# Mutating an antibody Fv against a PD1-like motif protein

The target was a predicted DNA-binding protein with a PD1-like DNA-binding motif, from Actinomycetota.

Target sequence: MILIEVGAGQEVIRTLTDELAKQGVRNGAIVSMIGALEGCAISTMAADDYAKDIVTEYTEPMELTGTGEVRDGAVHIHVVLGRQGDEARAGHLHWGNVNNFFVNAYVIPM

Starting Fv, numbered sequentially along each chain: VH: QITLKESGPTLVKPTQTLTLTCTFSGFPLITDNEAVSWIRQPPGKALEWLASIRPQGNKSYNPSLKSRLTVTKDTSKNQVVLTMTNMDPVDTATYYCARSLNLLFDYWGQGTLVTVSS VL: DIQMTQSPSSLSTSVGDRVTITCRASQDIEKYLAWYQQKPGKAPKLLIYDRDKLASGVASRFSGSGSGTDFTFTISSLQPEDVATYFCQQLLYPPRTFGQGTKLEIK

Modelled complex:
């Protein structure tokens, strides 16, 4: 199992992609992710059209829980993000910035 | 029917503060994938995004202009207000407000030309 | 910031001709590219979103393609009412940046 730490000033998707490539992991499971973001874009499918993406951007600090995979070097992550008021927003993570704190990803190579 | 309209001064002197109001109708500005945005276009030049405000009051600003910009909303009046400080002749542009849905600017106001000169 | 570079900067062609305009992003923006039409003195009008999807009410002669960093806008048969400036916009990363525009004229 590999731990990848994404620190302040880093972007989650770019950092995971680059670090997995450095370690020669092209395929694997991202079994647990935990941390915080400040700034991100997530998407969901339209209720009436699975091929249509609804993209939403958030700028506030959010608690991150996630899972995903790396397939042929490409990182694909789904998240549940907690925001003020105990509200959750969930979807496919396109990018996410770590401003304060961190994001840790636990990866099993396959 | 979705409409947006910009109002405010058309002539501003250098160093003054510009205040523009966007009055909108036809959408309530309550869902997370909506925003009202301000975009400007200097004569003959590319469009430049300035600021956006979302239903929860979340604001985002163009980093190159952030120190000069403030955006606020009053959804009970269907209004969004942009304030831009320390105006300079290079800020002469047409200023638009637009509705963003899924980050797309799908409805635009007619725009207002703001000229900054002595 | 992601730079959006359009080519050509201007184009003059005949009614009925096929028009092709390209847009290049300085980094991967997946499919999140839009194309706008702007006539003189008017606000921009959204034509294409998500790379290749037509906005409501837009004529089928307009189309888009590409992915990642390289995108193409096509008018299959130019009409007189298509005289305008066309520009792209990336929608994935803030700040949302626009291409510098392509001015389309009829000979």
């Amino acid at each position: 199992m590999i731990l990848i730490e994404v620190g302040a000033g880093q972007e989650v998707i770019r950092t995971l992609t680059d670090e997995l490539a450095k370690q020669g992991v092209r395929n694997g499971a991202i079994v647990s992710m935990i941390g915080a973001l400040e700034g991100c874009a997530i998407s969901t499918m339209a209720a009436d059209d699975y091929a249509k993406d609804i993209v939403t951007e958030y700028t506030e600090p959010m608690e991150l829980t996630g899972t995903g995979e790396v397939r042929d070097g490409a990182v694909h992550i789904h998240v549940v993000l907690g925001r003020q008021g105990d509200e959750a927003r969930a979807g496919h993570l396109h990018w996410g910035n770590v401003n304060n704190f961190f994001v840790n990803a636990y990866v099993i190579p396959m | 029917q979705i409409t947006l309209k910009e109002s405010g001064p058309t002539l501003v002197k250098p160093t003054q503060t510009l205040t523009l109001t966007c009055t909108f109708s036809g959408f309530p500005l309550i869902t997370d994938n909506e925003a009202v945005s301000w975009i400007r276009q200097p004569p003959g030049k590319a469009l430049e995004w300035l600021a956006s405000i979302r239903p929860q009051g979340n604001k985002s600003y163009n980093p190159s202009l952030k120190s000069r910009l403030t955006v606020t909303k009053d959804t009970s009046k269907n209004q969004v207000v942009l304030t831009m400080t320390n105006m300079d002749p290079v800020d002469t542009a047409t200023y638009y407000c637009a509705r963003s849905l899924n980050l797309l600017f799908d409805y635009w106001g007619q725009g207002t030309l703001v000229t900054v000169s002595s | 910031d992601i730079q959006m570079t359009q080519s050509p900067s201007s184009l003059s062609t005949s009614v009925g001709d096929r028009v092709t305009i390209t847009c290049r992003a300085s980094q991967d923006i997946e499919k999140y590219l839009a194309w706008y039409q702007q006539k003189p003195g008017k606000a921009p009008k959204l034509l294409i979103y998500d790379r290749d999807k037509l906005a409501s009410g837009v004529a089928s002669r307009f189309s888009g393609s590409g992915s990642g960093t390289d995108f193409t806008f096509t008018i299959s048969s130019l009409q007189p009412e298509d005289v305008a400036t066309y520009f792209c916009q990336q929608l994935l990363y803030p700040p949302r940046t626009f291409g510098q525009g392509t001015k389309l004229e009829i000979k």

All structures and binding changes were computed predictions, not measurements.

## 1. Light-chain L92F

Predicted affinity fell with light-chain L92F. The leucine had rested against target H94 and W95, with a backbone hydrogen bond to W95. The mutant could not be placed reliably, so crowding by the larger ring was only a possible explanation.

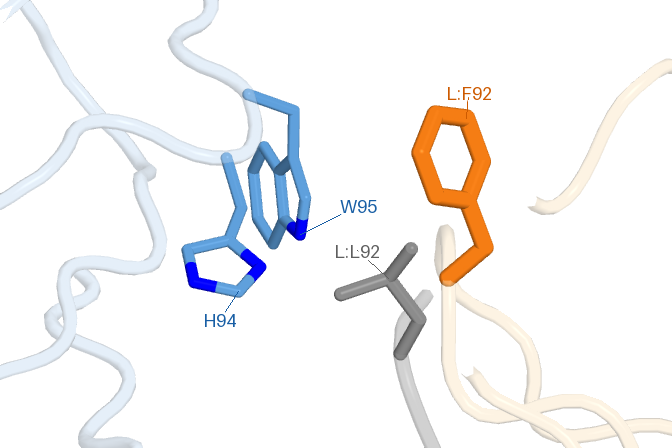
Light-chain L92F beside target H94 and W95, with the old side chain gray, the new one orange and target residues blue. Here and below, any dashes link polar atoms that lie close in one sampled model; the text goes by what most predictions agree on, which may be fewer bonds.

## 2. Heavy-chain Q56R

Heavy-chain Q56R strengthened the modelled interaction and was carried forward. In CDR-H2, the glutamine had only grazed target R83 and E87. Arginine formed salt bridges with target E60 and E87, hydrogen-bonded to the backbone of Q84 and lay against R83. Pairing with the carboxylates apparently outweighed repulsion from that neighboring arginine.

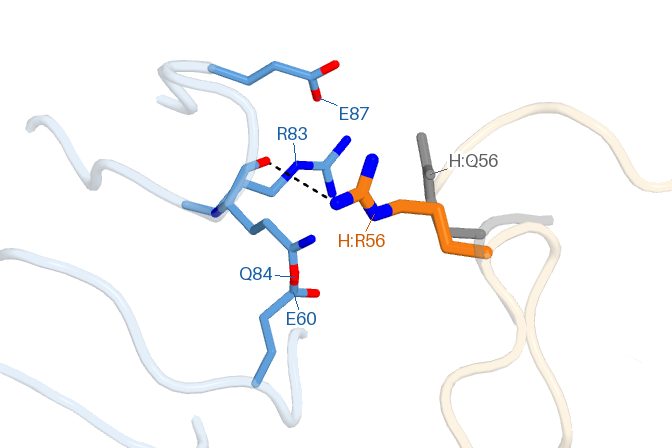
Heavy-chain Q56R with target E60, R83, Q84 and E87.

## 3. Light-chain P94F

Light-chain P94F greatly reduced predicted binding. The CDR-L3 proline had sat against target W95, whereas the mutant gave no dependable binding geometry. Proline is compact and restrains the backbone, so phenylalanine may have disturbed either the local fit or the shape of the loop.

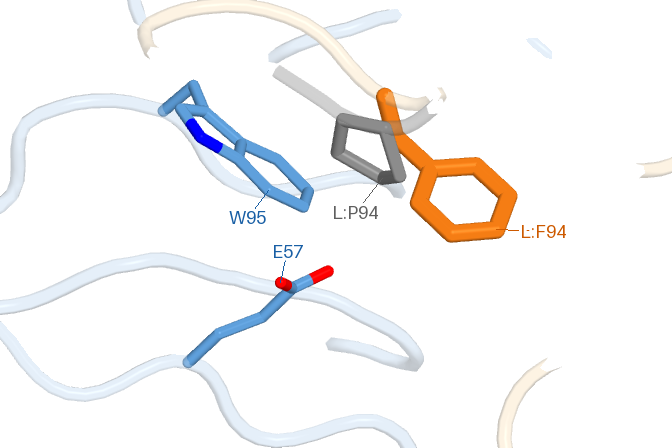
Light-chain P94F, overlaid on the earlier design's pose, with target E57 and W95.

## 4. Heavy-chain D32V

With heavy-chain D32V, predicted affinity fell sharply. This CDR-H1 aspartate had contacted target Y58 and formed salt bridges with R83 and R89. The mutant's placement was uncertain, but valine cannot pair with arginine, making the lost charge a likely cause.

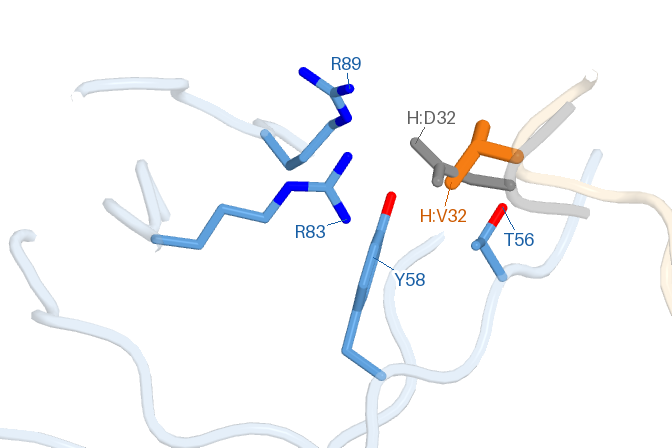
Heavy-chain D32V with target T56, Y58, R83 and R89.

## 5. Heavy-chain N102S and light-chain K53Y

Together, heavy-chain N102S and light-chain K53Y improved predicted binding, and both were kept. In CDR-H3, the asparagine had leaned on target I54, while serine only brushed I54 and V55. In CDR-L2, the lysine had made no consistent contact, while tyrosine lay against target K52 and hydrogen-bonded to the backbone of A51. Light-chain framework residue Y49 also gained packing and a hydrogen bond with target K52.

Removing a positive charge near that lysine may have helped, as may a smaller side chain in CDR-H3. Neither mutation was tested alone, so neither could take the credit.

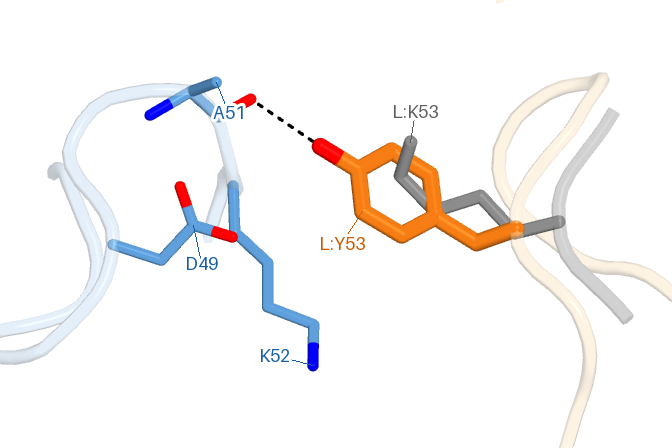
Light-chain K53Y with target D49, A51 and K52.

## 6. Light-chain L91A

Predicted affinity rose with light-chain L91A, and this mutant became the best design so far. Neither leucine nor alanine at this CDR-L3 position touched the target consistently. The contact changes appeared across the Fv: heavy-chain D32 gained a hydrogen bond to target Y58, heavy-chain S102 gained one to the backbone of target V55, and heavy-chain L103 moved from target V55 to E57. Trimming the leucine plausibly let the heavy-chain loops settle differently.

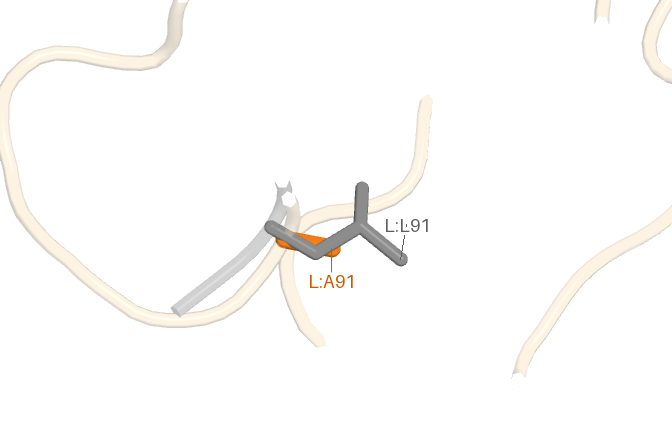
Light-chain L91A, with no target residue near enough to be drawn.

## 7. Light-chain Y32H and L92S

Combining light-chain Y32H and L92S made the modelled interaction much weaker. The CDR-L1 tyrosine had hydrogen-bonded to target D53 and covered D53, V55 and H94, whereas histidine scarcely reached H94. Serine kept the backbone hydrogen bond to target W95 but lost the leucine's packing against H94 and W95.

Light-chain E30 also lost its hydrogen bond to target H94, light-chain K31 its salt bridge to target D53, and heavy-chain D32 its hydrogen bond to target Y58. New contacts elsewhere did not compensate. The smaller, polar side chains probably covered this partly aromatic patch poorly, although their separate effects remained unknown.

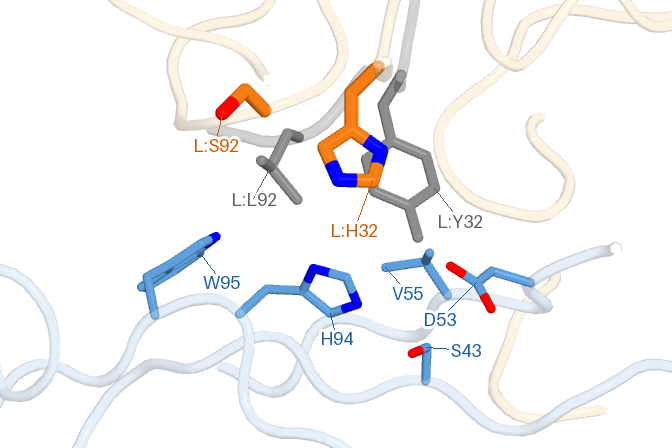
Light-chain Y32H and L92S with target S43, D53, V55, H94 and W95.

## 8. Heavy-chain D32Q

Heavy-chain D32Q caused a large fall in predicted affinity. Glutamine contacted target T56 and Y58 and hydrogen-bonded to R83 and the backbone of E57. However, the aspartate's salt bridges to target R83 and R89 were gone, as was the bridge from heavy-chain R56 to target E60. Neutral hydrogen bonds seemed a poor substitute for a negative charge facing these arginines.

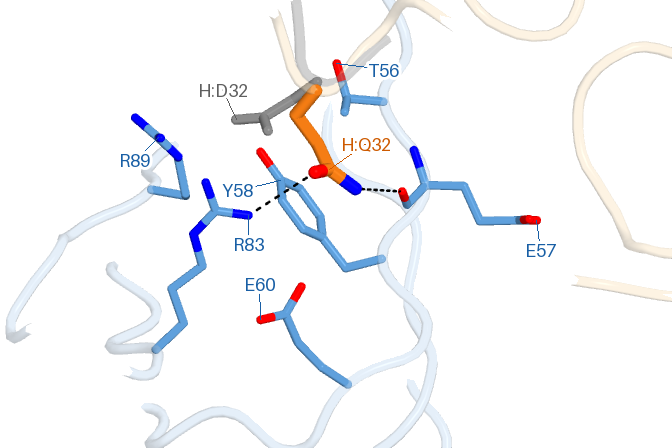
Heavy-chain D32Q with target T56, E57, Y58, E60, R83 and R89.

## 9. Heavy-chain N33H

Predicted binding was reduced by heavy-chain N33H in CDR-H1. Histidine retained the asparagine's contact with target T56 and added I54. Meanwhile, heavy-chain D32 and S102 lost their respective hydrogen bonds to target Y58 and the V55 backbone. The ring may have gained its contact by displacing useful neighbors.

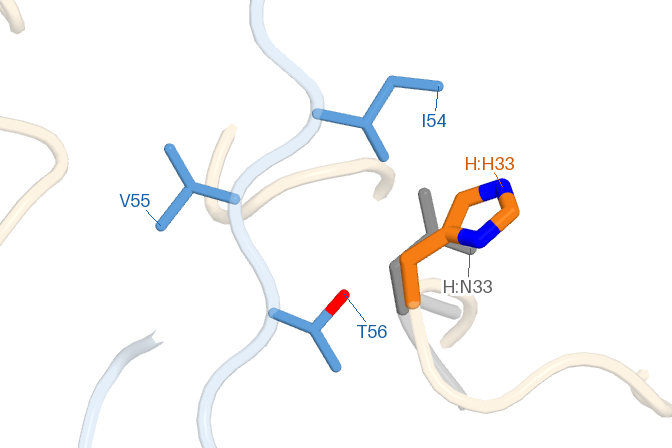
Heavy-chain N33H with target I54, V55 and T56.

## 10. Heavy-chain P55R

The modelled interaction got weaker with heavy-chain P55R. The CDR-H2 proline had made no lasting target contact. Arginine brought positive charge close to target R83 and R89, and heavy-chain D32 lost its hydrogen bond to target Y58. Unlike heavy-chain R56 next door, this arginine formed no salt bridge, which probably left the repulsion uncompensated.

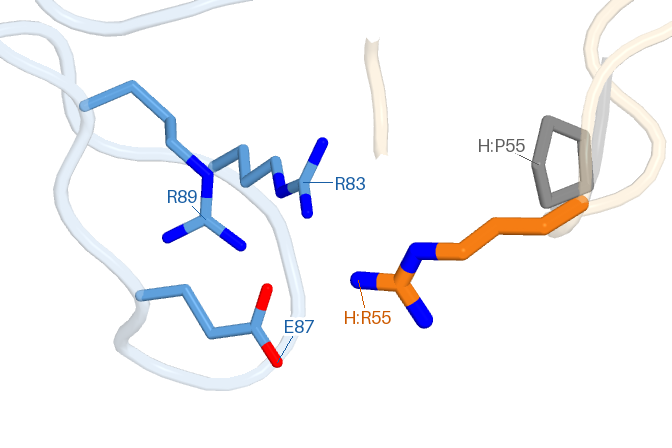
Heavy-chain P55R with target R83, E87 and R89.

## 11. Heavy-chain S102F

Heavy-chain S102F reduced predicted binding severely. Phenylalanine rested on target I54 but gave up the serine's hydrogen bond to the V55 backbone. Heavy-chain D32 lost its hydrogen bond to target Y58, and packing disappeared between heavy-chain N33 and target T56 and between light-chain Y32 and target D53. These scattered losses suggested that a bulky ring kept the Fv from sitting closely against the target strand.

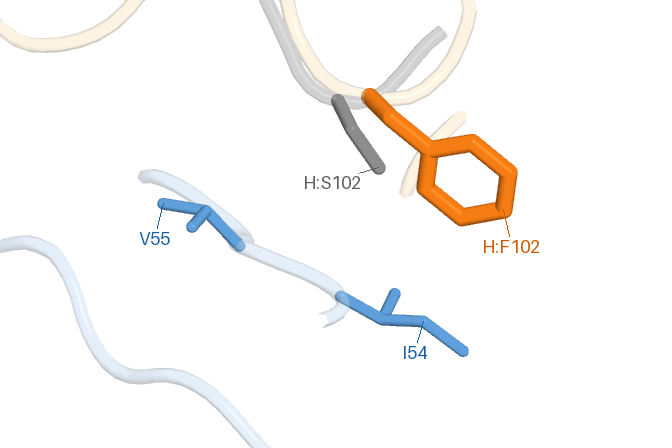
Heavy-chain S102F with target I54 and V55.

## 12. Light-chain Y53N

Predicted binding was essentially unchanged by light-chain Y53N, so tyrosine stayed. It had hydrogen-bonded to target D49 and the backbone of K52 while lying against K52. Asparagine only skimmed that lysine. Light-chain K31 also lost its hydrogen bond to the target A51 backbone, and light-chain Y49 its packing against target K52. These contacts apparently contributed little.

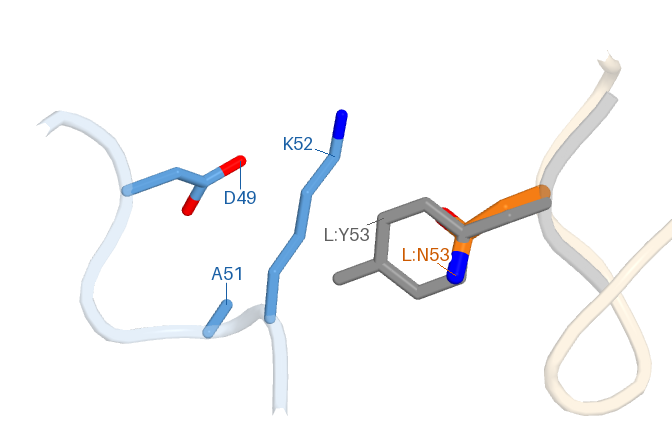
Light-chain Y53N with target D49, A51 and K52.

## 13. Heavy-chain P55R and light-chain P94F

Pairing heavy-chain P55R with light-chain P94F made predicted affinity fall steeply. Arginine again approached target R83 and R89, and although phenylalanine maintained contact with target W95, the Fv shifted. Heavy-chain R56 lost its salt bridge to target E60, and heavy-chain D32 and S102 lost their hydrogen bonds, while heavy-chain L103 regained contact with target V55. Each mutation had been unfavorable alone, and there was no sign of mutual rescue.

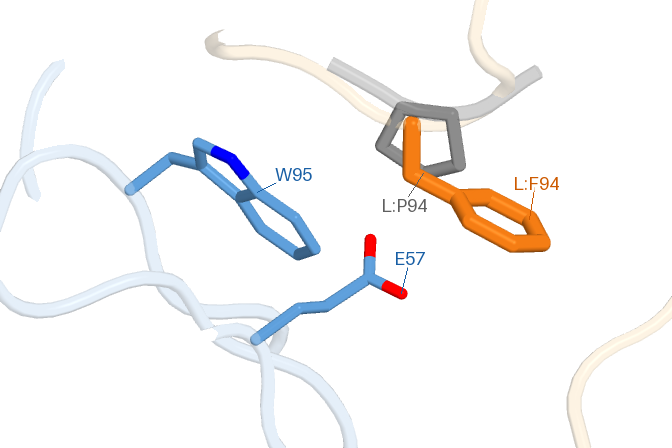
Light-chain P94F with target E57 and W95.

## 14. Heavy-chain S60T

Heavy-chain S60T left predicted affinity about level and was not kept. The CDR-H2 serine had marginal contact with target E57 and T59, while threonine settled against T59. Its extra methyl group seemed to offer no net advantage.

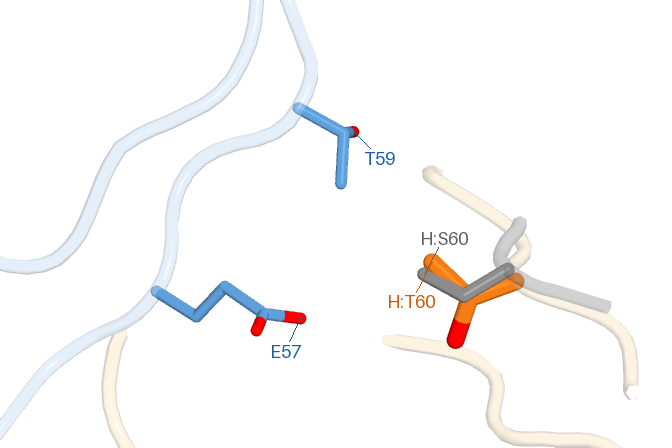
Heavy-chain S60T with target E57 and T59.

## 15. Light-chain Y53M

With light-chain Y53M, the modelled interaction held roughly steady, and the best design so far was retained. Methionine lost the tyrosine's hydrogen bonds and packing, only grazing target D49. Light-chain K31 and Y32 lost some contact, while heavy-chain N33 and S102 gained packing against target I54 and V55, respectively. As with asparagine, the result suggested that the aromatic ring was dispensable.

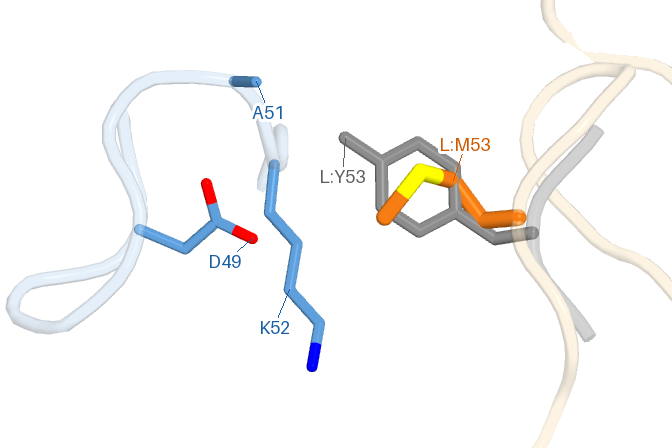
Light-chain Y53M with target D49, A51 and K52.

## 16. Heavy-chain D32F

The modelled interaction became far weaker with heavy-chain D32F. Phenylalanine touched target T56 but lost the aspartate's contacts with Y58 and its salt bridges to R83 and R89. Aliphatic, polar and aromatic replacements had all been costly, pointing to the missing carboxylate as the common cause.

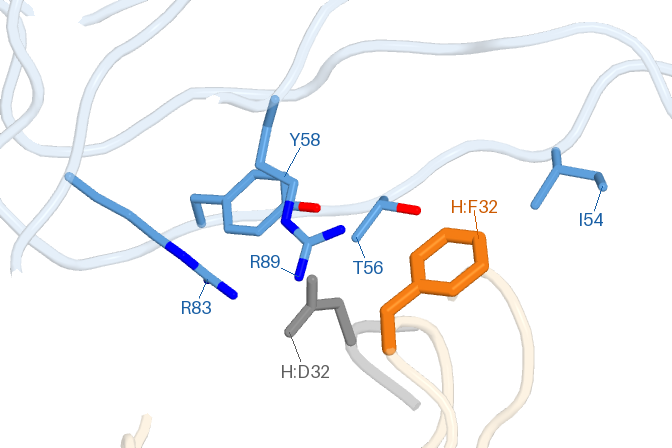
Heavy-chain D32F with target I54, T56, Y58, R83 and R89.

## The best design

Mutant 6 was the best overall, combining heavy-chain Q56R and N102S with light-chain K53Y and L91A. Its predicted binding was greatly improved over the starting design, with moderate confidence in the modelled interface.

Final Fv: VH: QITLKESGPTLVKPTQTLTLTCTFSGFPLITDNEAVSWIRQPPGKALEWLASIRPRGNKSYNPSLKSRLTVTKDTSKNQVVLTMTNMDPVDTATYYCARSLSLLFDYWGQGTLVTVSS VL: DIQMTQSPSSLSTSVGDRVTITCRASQDIEKYLAWYQQKPGKAPKLLIYDRDYLASGVASRFSGSGSGTDFTFTISSLQPEDVATYFCQQALYPPRTFGQGTKLEIK

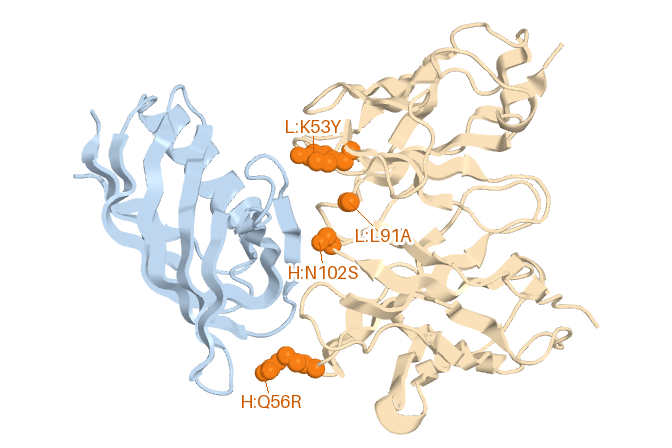
The whole final complex, with the target pale blue, the binder pale orange and side chains that differ from the start as orange spheres.

## What the predictions favored

On the heavy chain, the predictions favored matched charges: D32 facing target R83 and R89, and R56 reaching target E60 and E87. Heavy-chain R54 and light-chain R96 paired with target E57, although neither was tested. Beside target I54 to T56, modestly sized polar residues, heavy-chain N33 and S102, fared better than rings.

On the light chain, the predictions favored keeping Y32, L92 and P94 over the patch formed by target D53, V55, H94 and W95, with a small alanine at light-chain position 91. Light-chain position 53 accepted tyrosine, asparagine or methionine, and heavy-chain position 60 accepted serine or threonine.

The changes to avoid, according to the predictions, were neutralizing heavy-chain D32, adding an unpaired positive charge near target R83 and R89, shrinking light-chain Y32 and L92 together, and placing phenylalanine at heavy-chain position 102 or light-chain positions 92 and 94.